A methionine on a helix of ClpS, an adapter protein of the ATP-dependent Clp protease, offers a flexible, oily side chain among charged neighbours. ClpS is the target here, and the binder is a nanobody. Every structure and every effect on binding below is a model's presumably reasonable estimate, and none has been measured.

Target sequence: MGAAGRESEGAVVSEKKKQTKRPSMYKVLLHNDDYTTMDFVVMVLETIFQKSVEEATLIMLNVHEQGRGVAGIYPRDVAETKVIMVSDLARKNEYPLRCSFEKT

Starting nanobody: DVQLQESGGGSVQAGGSLTLSCTASGLIFNINILGWYRQAPGKERELIATIFRKGLANYKDSVQGRFIITRDNTGDNTKSTVTLQMNRLKPEDTAVYYCNTYNVATGEDTWGQGTRVTVSS

Modelled complex:
Amino acid sequence: MGAAGRESEGAVVSEKKKQTKRPSMYKVLLHNDDYTTMDFVVMVLETIFQKSVEEATLIMLNVHEQGRGVAGIYPRDVAETKVIMVSDLARKNEYPLRCSFEKT
Amino acid sequence: DVQLQESGGGSVQAGGSLTLSCTASGLIFNINILGWYRQAPGKERELIATIFRKGLANYKDSVQGRFIITRDNTGDNTKSTVTLQMNRLKPEDTAVYYCNTYNVATGEDTWGQGTRVTVSS
């Protein structure tokens, strides 16, 4: 079984950027909906985002009250991975929880 | 490597109760979510309850209020006993019940061998 061609080097912190700039950072957001339970949001925050119980609870309350909450801030590749991990866990549990990322 | 062993299945009349138990070992602290799935004859396997830590559990609507998942950790949190207390059982609850762990970092599931629950009218 041969590996299909791949991927170009995913040079994470790209040297193509200007040498004087820091890597861009992205906030990862959880969005409120009418079906995902508060306990599931806490579970996502504790497991995927490594938040303490106290921090996870505060972020969950922000999601509930403000419509969205910041789960963490990461370089782009990590933020994308976190979004995928949330999507996979939410769909496994049949929740419509939406996760996105945006530049800070 | 994660090891799972279930027990407690059997037959019961509708309205009755059963308790399932699962001993899990080889866990990685803070990234394993434990749970119970079930598969009725001719149906797809479905997730019915999850628990990450004591006091943090989620349930499928069809079992909410009737089933209670609990988790008790021993050692350095590499071993857990997970219990599913099933109350007010209905014939629709008849299925093979599987203990499961999900690793959030890798996306991998590990499964027990299953334990049969039969609920008769």

Numbering runs sequentially along each chain, without an antibody scheme. At the start, the target's Met43 lies against the binder's Ile33 in CDR1 and Phe52 and Leu56 in CDR2. From CDR3, the binder's Tyr102 rests on the target's Leu89 and Lys92. Salt bridges join the binder's Arg53, Lys60 and Asp109 to the target's Glu46, Glu94 and Lys92, respectively. Each candidate edits the incumbent, the best design so far, and is compared with it.

What do Ile33Pro in CDR1 and Thr50Asn and Asn58Gln in CDR2 do together?

Prediction: Binding is much weaker, and the candidate cannot be placed reliably on the target. Ile33 had covered the target's Met43, Thr47 and Leu89, while Asn58 hydrogen-bonded to the target's Thr37 and the Phe40 backbone. The binder's Thr50 only grazed the surface. Proline may distort the loop and glutamine may overreach, but the effects cannot be separated.

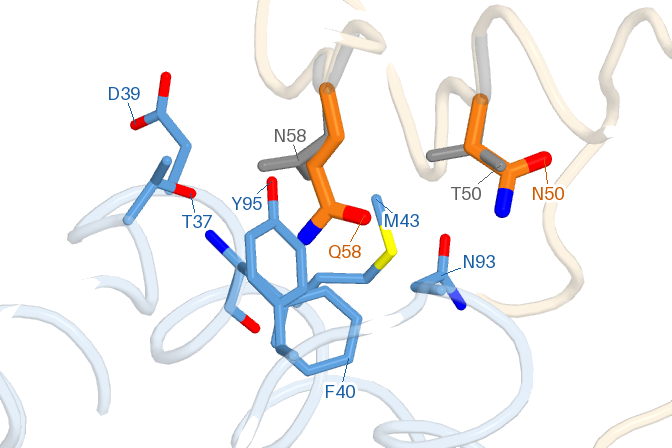
Asn58Gln and Thr50Asn are overlaid on the earlier pose near the target's Thr37, Phe40 and Met43, with old side chains gray, new ones orange and target residues blue. Throughout, dashed lines are the polar contacts of just the one model drawn; the discussion ignores those that don't recur across predictions.

How does the binder fare with Ile31Tyr, Phe52Ile and Asn58Ile?

Prediction: These edits are predicted to boost binding, and the candidate becomes the incumbent. Tyr31 reaches the target's Gln50, where isoleucine had no lasting contact. Ile52 keeps phenylalanine's partners, the target's Met43, Glu46 and Thr47. Ile58 gives up hydrogen bonds but stays against the target's Asp39 and Phe40 and adds Met43, while the binder's Val104 picks up the target's Ile48. Broader nonpolar contact plausibly helps, though no single edit can take the credit.

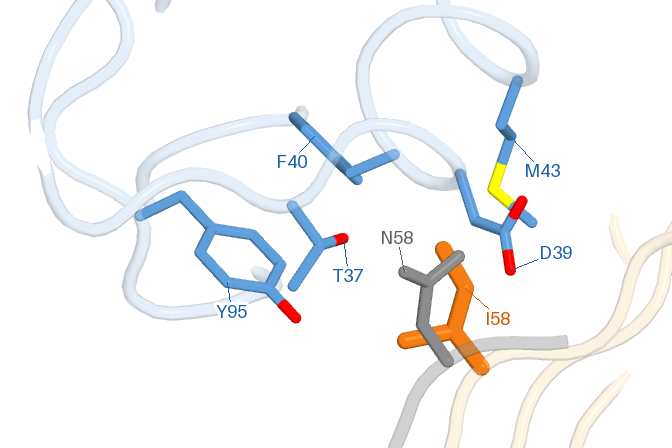
Asn58Ile is shown with the target's Thr37, Asp39, Phe40, Met43 and Tyr95.

What follows from Phe29Leu and Asn32His in CDR1, with Lys54Ser in CDR2?

Prediction: Predicted binding is stronger, and all three edits carry forward. Binder positions 29 and 32 make no consistent contact before or after. Ser54 hydrogen-bonds to the target's Glu46, which lysine did not engage, while the binder's Arg53 loses its salt bridge to Glu46 and its contact with the target's Val53. A short hydroxyl side chain may suit this carboxylate, but the exchange of contacts does not clearly explain the gain.

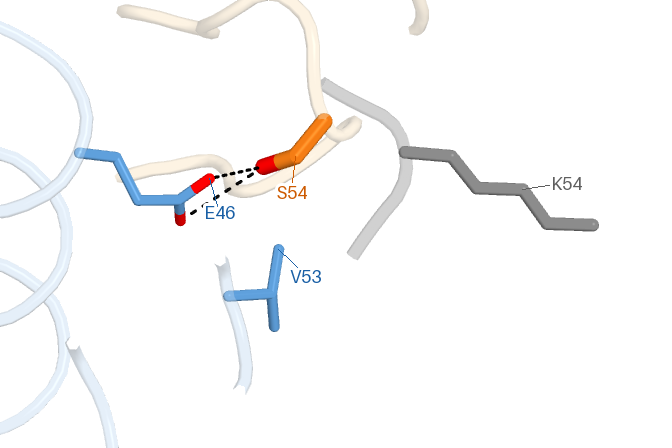
Lys54Ser appears beside the target's Glu46 and Val53, with the old binder overlaid on the new pose.

What happens with Tyr31Asn, Ile52Leu and Asp109Gly?

Prediction: The combination is expected to hurt badly, and no dependable complex emerges. It removes the ring against the target's Gln50, shifts the branching of a side chain beside the target's Met43, and deletes the charge paired with the target's Lys92. Any of these could contribute.

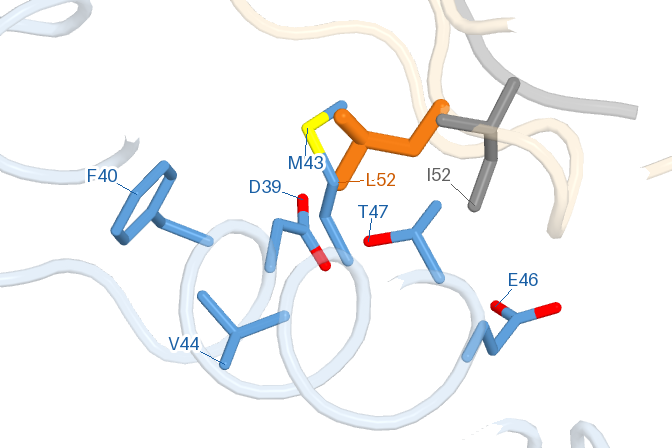
Ile52Leu is overlaid on the earlier pose, near the target's Met43, Glu46 and Thr47.

What does Leu29Ser in CDR1 do alone?

Prediction: Binding is expected to strengthen, making this the new incumbent. Neither side chain holds a contact with the target, although the binder's Val104 now also meets the target's Leu89. A small polar residue may let the loop settle differently, but the contacts offer no direct explanation.

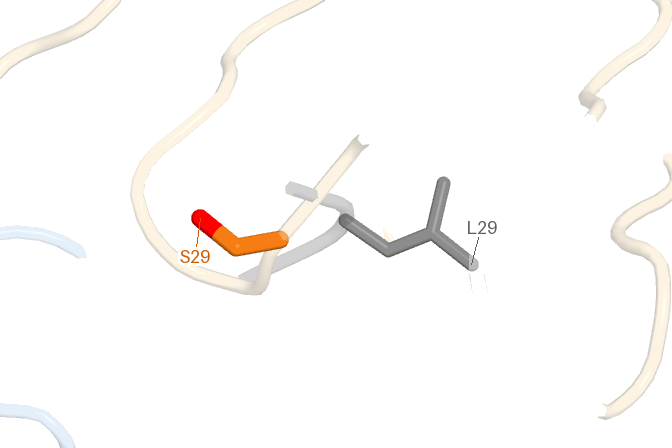
Leu29Ser is shown with no target residue near enough to draw.

How do Ile52Tyr, Leu56Trp and Tyr102Asp affect the interface?

Prediction: They are predicted to diminish binding sharply, leaving no trustworthy pose. The binder's Ile52 and Leu56 both lay against the target's Met43, and larger rings may crowd it. Aspartate at binder position 102 could in principle pair with the target's Lys92, but it sacrifices the ring that covered that lysine and Leu89.

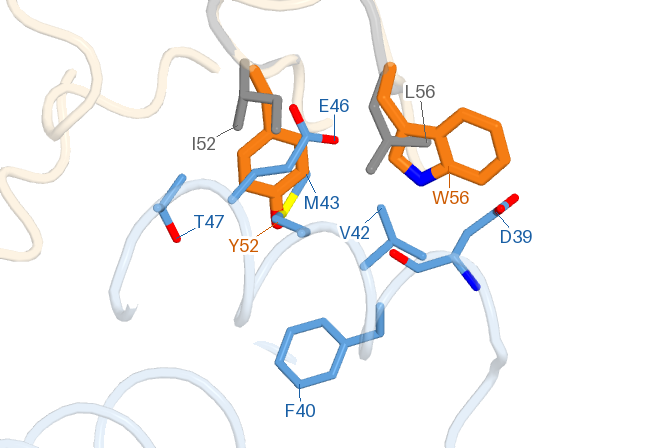
Leu56Trp and Ile52Tyr are overlaid on the earlier pose, by the target's Asp39, Val42, Met43, Glu46 and Thr47.

What is the effect of Tyr31Phe?

Prediction: Predicted binding is essentially unchanged, so the incumbent keeps its tyrosine. Phenylalanine leans on the target's Gln50 just as tyrosine does, suggesting that the ring supplies this contact and the hydroxyl adds little.

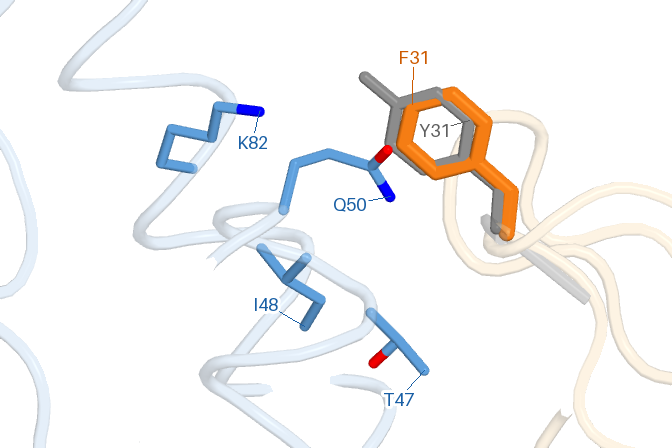
Tyr31Phe is shown with the target's Thr47, Ile48, Gln50 and Lys82.

Where do Asn30Ser, Ile33Thr and Ser54Pro lead?

Prediction: Binding is expected to stay about level, and the edits are not kept. Ser30 retains the backbone hydrogen bond to the target's Gln50 and adds a further bond to it. Thr33 only skims the target's Met43 and Thr47, and Pro54 drops the bond to the target's Glu46. However, the binder's Arg53 regains its Glu46 salt bridge, and the binder's Leu47 and Thr50 settle against the target's Lys92 and Met43, respectively. Gains and losses may cancel.

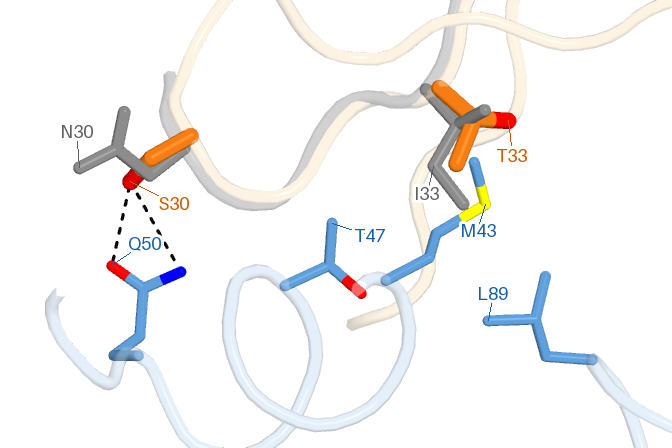
Asn30Ser and Ile33Thr are shown with the target's Met43, Thr47, Gln50 and Leu89.

And what about Ile33Thr by itself?

Prediction: Again, predicted binding hardly moves, and Ile33 stays. Isoleucine's contacts with the target's Met43, Thr47 and Leu89 shrink to a light touch on Thr47, while the binder's Thr50 closes in on Met43. That compensation may be why a smaller branched residue is tolerated.

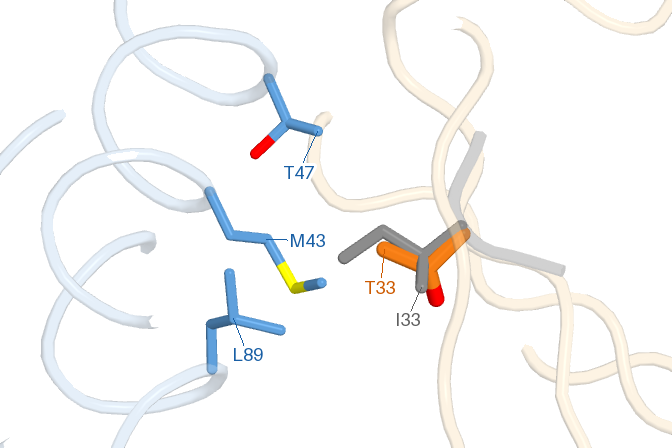
Ile33Thr is shown with the target's Met43, Thr47 and Leu89.

What comes of Ile33Trp, Ser54Ala and Ile58Phe?

Prediction: Predicted binding is far weaker, with no reliable binding arrangement. Both isoleucines touched the target's Met43, and bulky rings may not fit in their place. Alanine also cannot supply serine's bond to the target's Glu46, although the candidate containing Pro54 managed without it. Crowding is a plausible but untested cause.

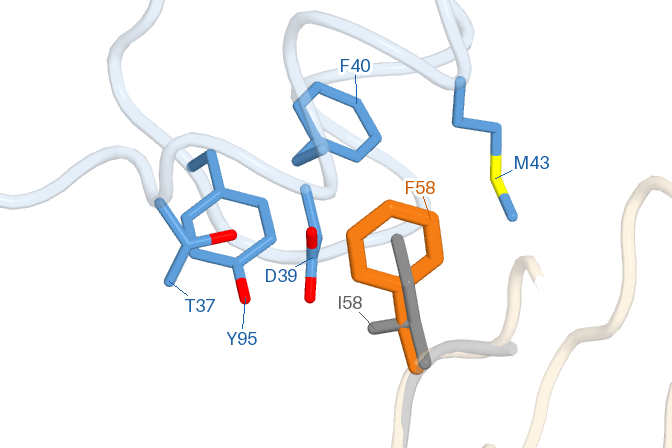
Ile58Phe is overlaid on the earlier pose, near the target's Asp39, Phe40 and Met43.

What does Leu56Ala in CDR2 change?

Prediction: The edit is expected to hurt binding, so leucine remains. Leu56 spans the target's Asp39, Val42 and Met43, whereas alanine only brushes Met43 and Glu46. A methyl group is probably too short to cover this stretch of helix.

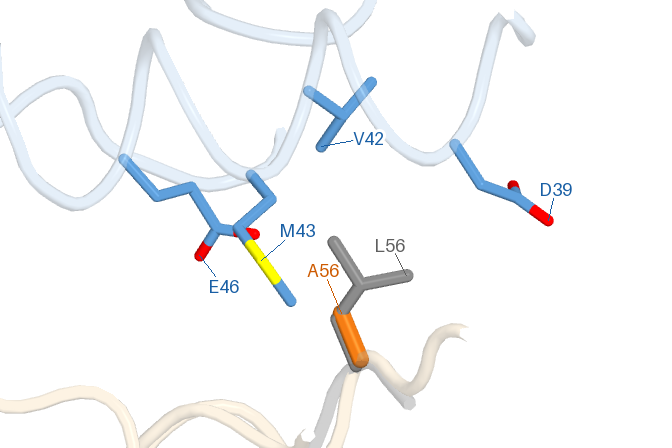
Leu56Ala is shown with the target's Asp39, Val42, Met43 and Glu46.

How does Asp109Trp in CDR3 fare?

Prediction: It is predicted to diminish binding severely, and the model finds no convincing placement. Aspartate formed a salt bridge with the target's Lys92, which neutral tryptophan cannot replace. This lone edit marks the position as sensitive, whether through lost charge, added bulk or both.

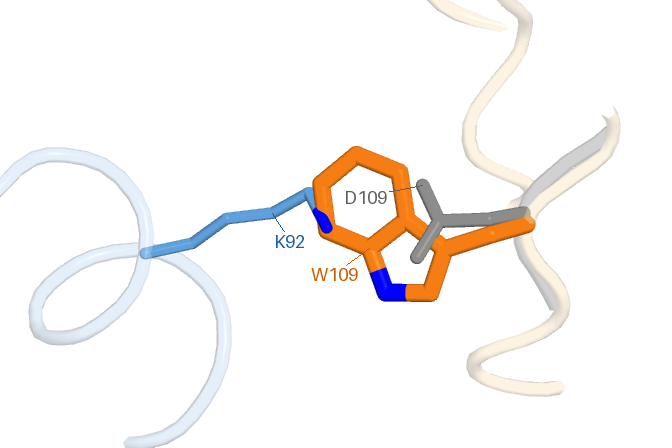
Asp109Trp is overlaid on the earlier pose beside the target's Lys92.

What about Ala105Val, also in CDR3?

Prediction: Predicted binding is much the same, and the incumbent stands. Valine, like alanine, makes only glancing contact with the target's Met85. The binder's Lys60 loses its salt bridge to the target's Glu94, and the binder's Val104 leaves the target's Leu89, suggesting that neither contact is indispensable.

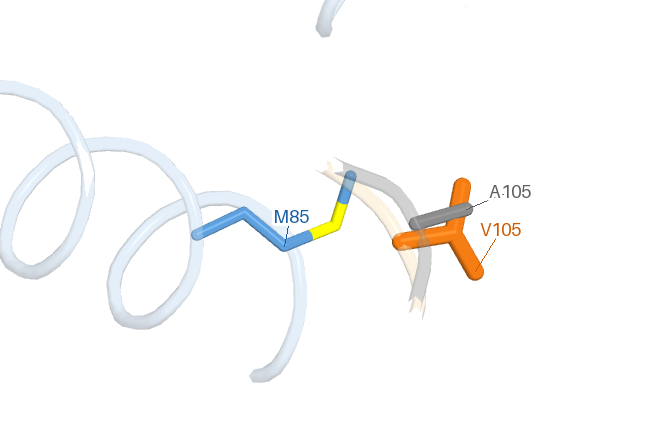
Ala105Val is shown beside the target's Met85.

What is the result of Asp109Tyr?

Prediction: Binding is expected to be much weaker. The salt bridge to the target's Lys92 disappears, and tyrosine finds no stable partner. The binder shifts, separating its Ile33 from the target's Thr47 and its Lys60 from the target's Glu94. Glycine, tryptophan and tyrosine at binder position 109 all lack the negative charge, and all occur in much poorer candidates. The aspartate therefore probably helps anchor the pose, though glycine came with other edits.

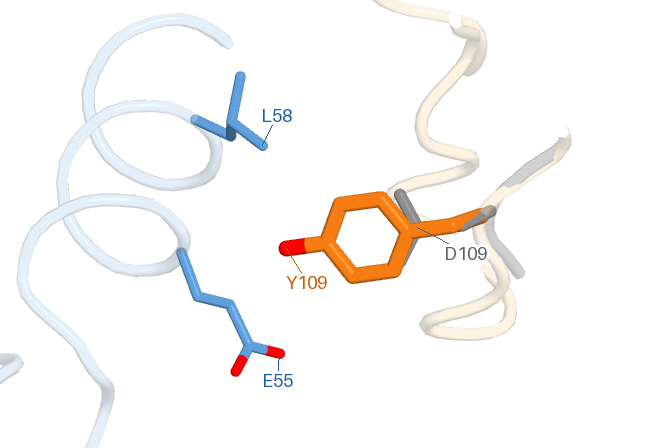
Asp109Tyr is shown near the target's Glu55 and Leu58, with the old binder overlaid on the new pose.

What happens when Ser29Leu, Tyr31Ile and Ile58Asn restore earlier residues?

Prediction: Predicted binding is weaker, and the reversions are dropped. Ile31 loses the contact with the target's Gln50. Asn58 hydrogen-bonds to the target's Thr37 and Tyr95 in place of isoleucine's contacts with Asp39, Phe40 and Met43. Leu29 remains out of contact, and the binder's Val104 leaves the target's Leu89. The result fits a preference for nonpolar coverage, but serine has already outperformed leucine at position 29, so that reversion alone might account for it.

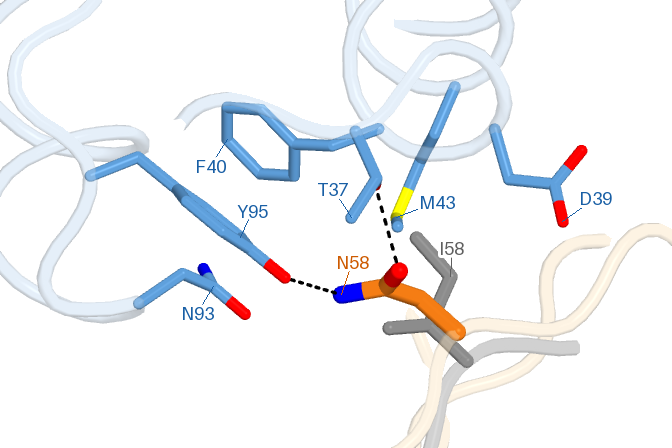
Ile58Asn is shown with target residues including Thr37, Phe40, Met43 and Tyr95.

How does Leu56Pro affect binding?

Prediction: The edit is expected to hurt greatly. Proline still meets the target's Asp39, Val42 and Met43, and the only contact lost is the salt bridge from the binder's Lys60 to the target's Glu94. That bridge also vanished with Ala105Val at no evident cost, so the contacts do not explain the drop. Proline may strain the CDR2 backbone or, being compact like alanine, cover the helix less well.

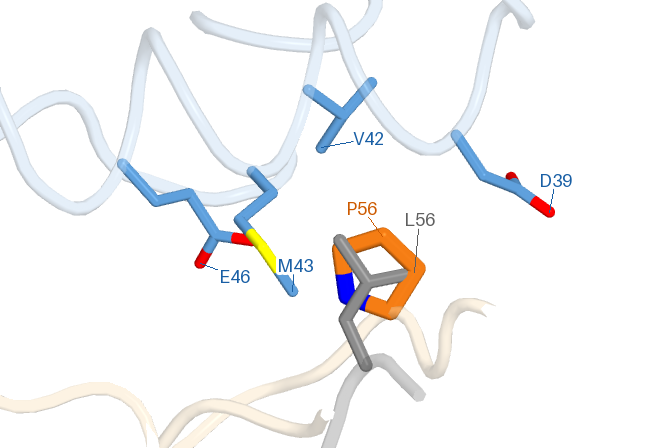
Leu56Pro is shown with the target's Asp39, Val42, Met43 and Glu46.

What do Ile52Met, Tyr102Ser and Ala105Leu do together?

Prediction: They are predicted to diminish binding steeply, and no credible pose results. Flexible methionine replaces the isoleucine against the target's Met43, Glu46 and Thr47. Serine removes the ring over the target's Leu89 and Lys92, and leucine adds bulk near the target's Met85. Both candidates lacking Tyr102 fare badly, but both also change binder position 52, so the cause stays open.

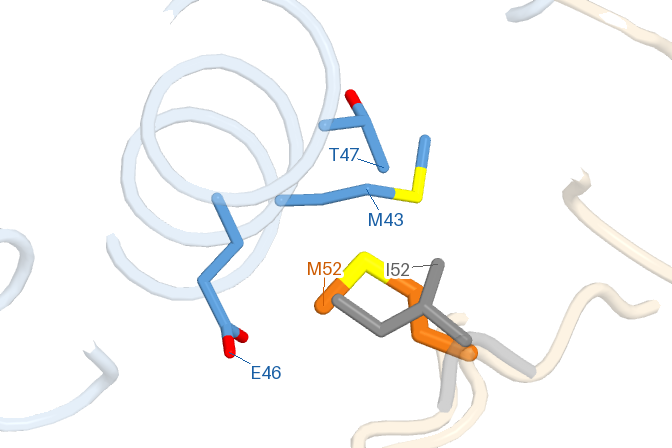
Ile52Met is shown with the target's Met43, Glu46 and Thr47.

The best design overall is the incumbent established by Leu29Ser. Relative to the start, it carries Phe29Ser, Ile31Tyr, Asn32His, Phe52Ile, Lys54Ser and Asn58Ile. Its predicted binding is far stronger, and its interface is modelled with confidence.

Final nanobody: DVQLQESGGGSVQAGGSLTLSCTASGLISNYHILGWYRQAPGKERELIATIIRSGLAIYKDSVQGRFIITRDNTGDNTKSTVTLQMNRLKPEDTAVYYCNTYNVATGEDTWGQGTRVTVSS

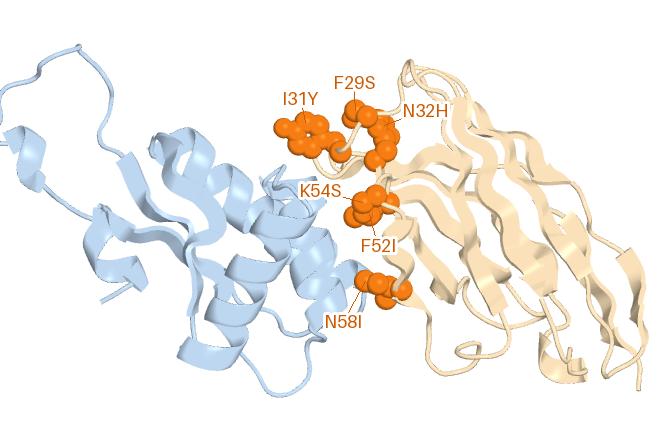
The whole final complex is shown with the target pale blue, the binder pale orange and side chains that differ from the start as orange spheres.

For this target, the predictions favor medium-sized nonpolar side chains around its Met43 and the neighbouring Phe40, Val42 and Thr47. The binder supplies Ile52, Leu56 and Ile58, along with Ile33, where threonine also serves. The clearest evidence from single edits supports leucine at binder position 56, aspartate at 109 opposite the target's Lys92, and serine over leucine at 29, away from the interface.

With less certainty, they favor an aromatic ring at binder position 31 against the target's Gln50, Tyr102 and Val104 over the target's Leu89, and a polar partner for the target's Glu46, whether the binder's Ser54 or Arg53. They argue against alanine or proline at binder position 56 and against trading Asp109 for a neutral ring. Adding bulky aromatics around the target's Met43 or removing the binder's Tyr102 also looks risky, although those edits appear only in combinations.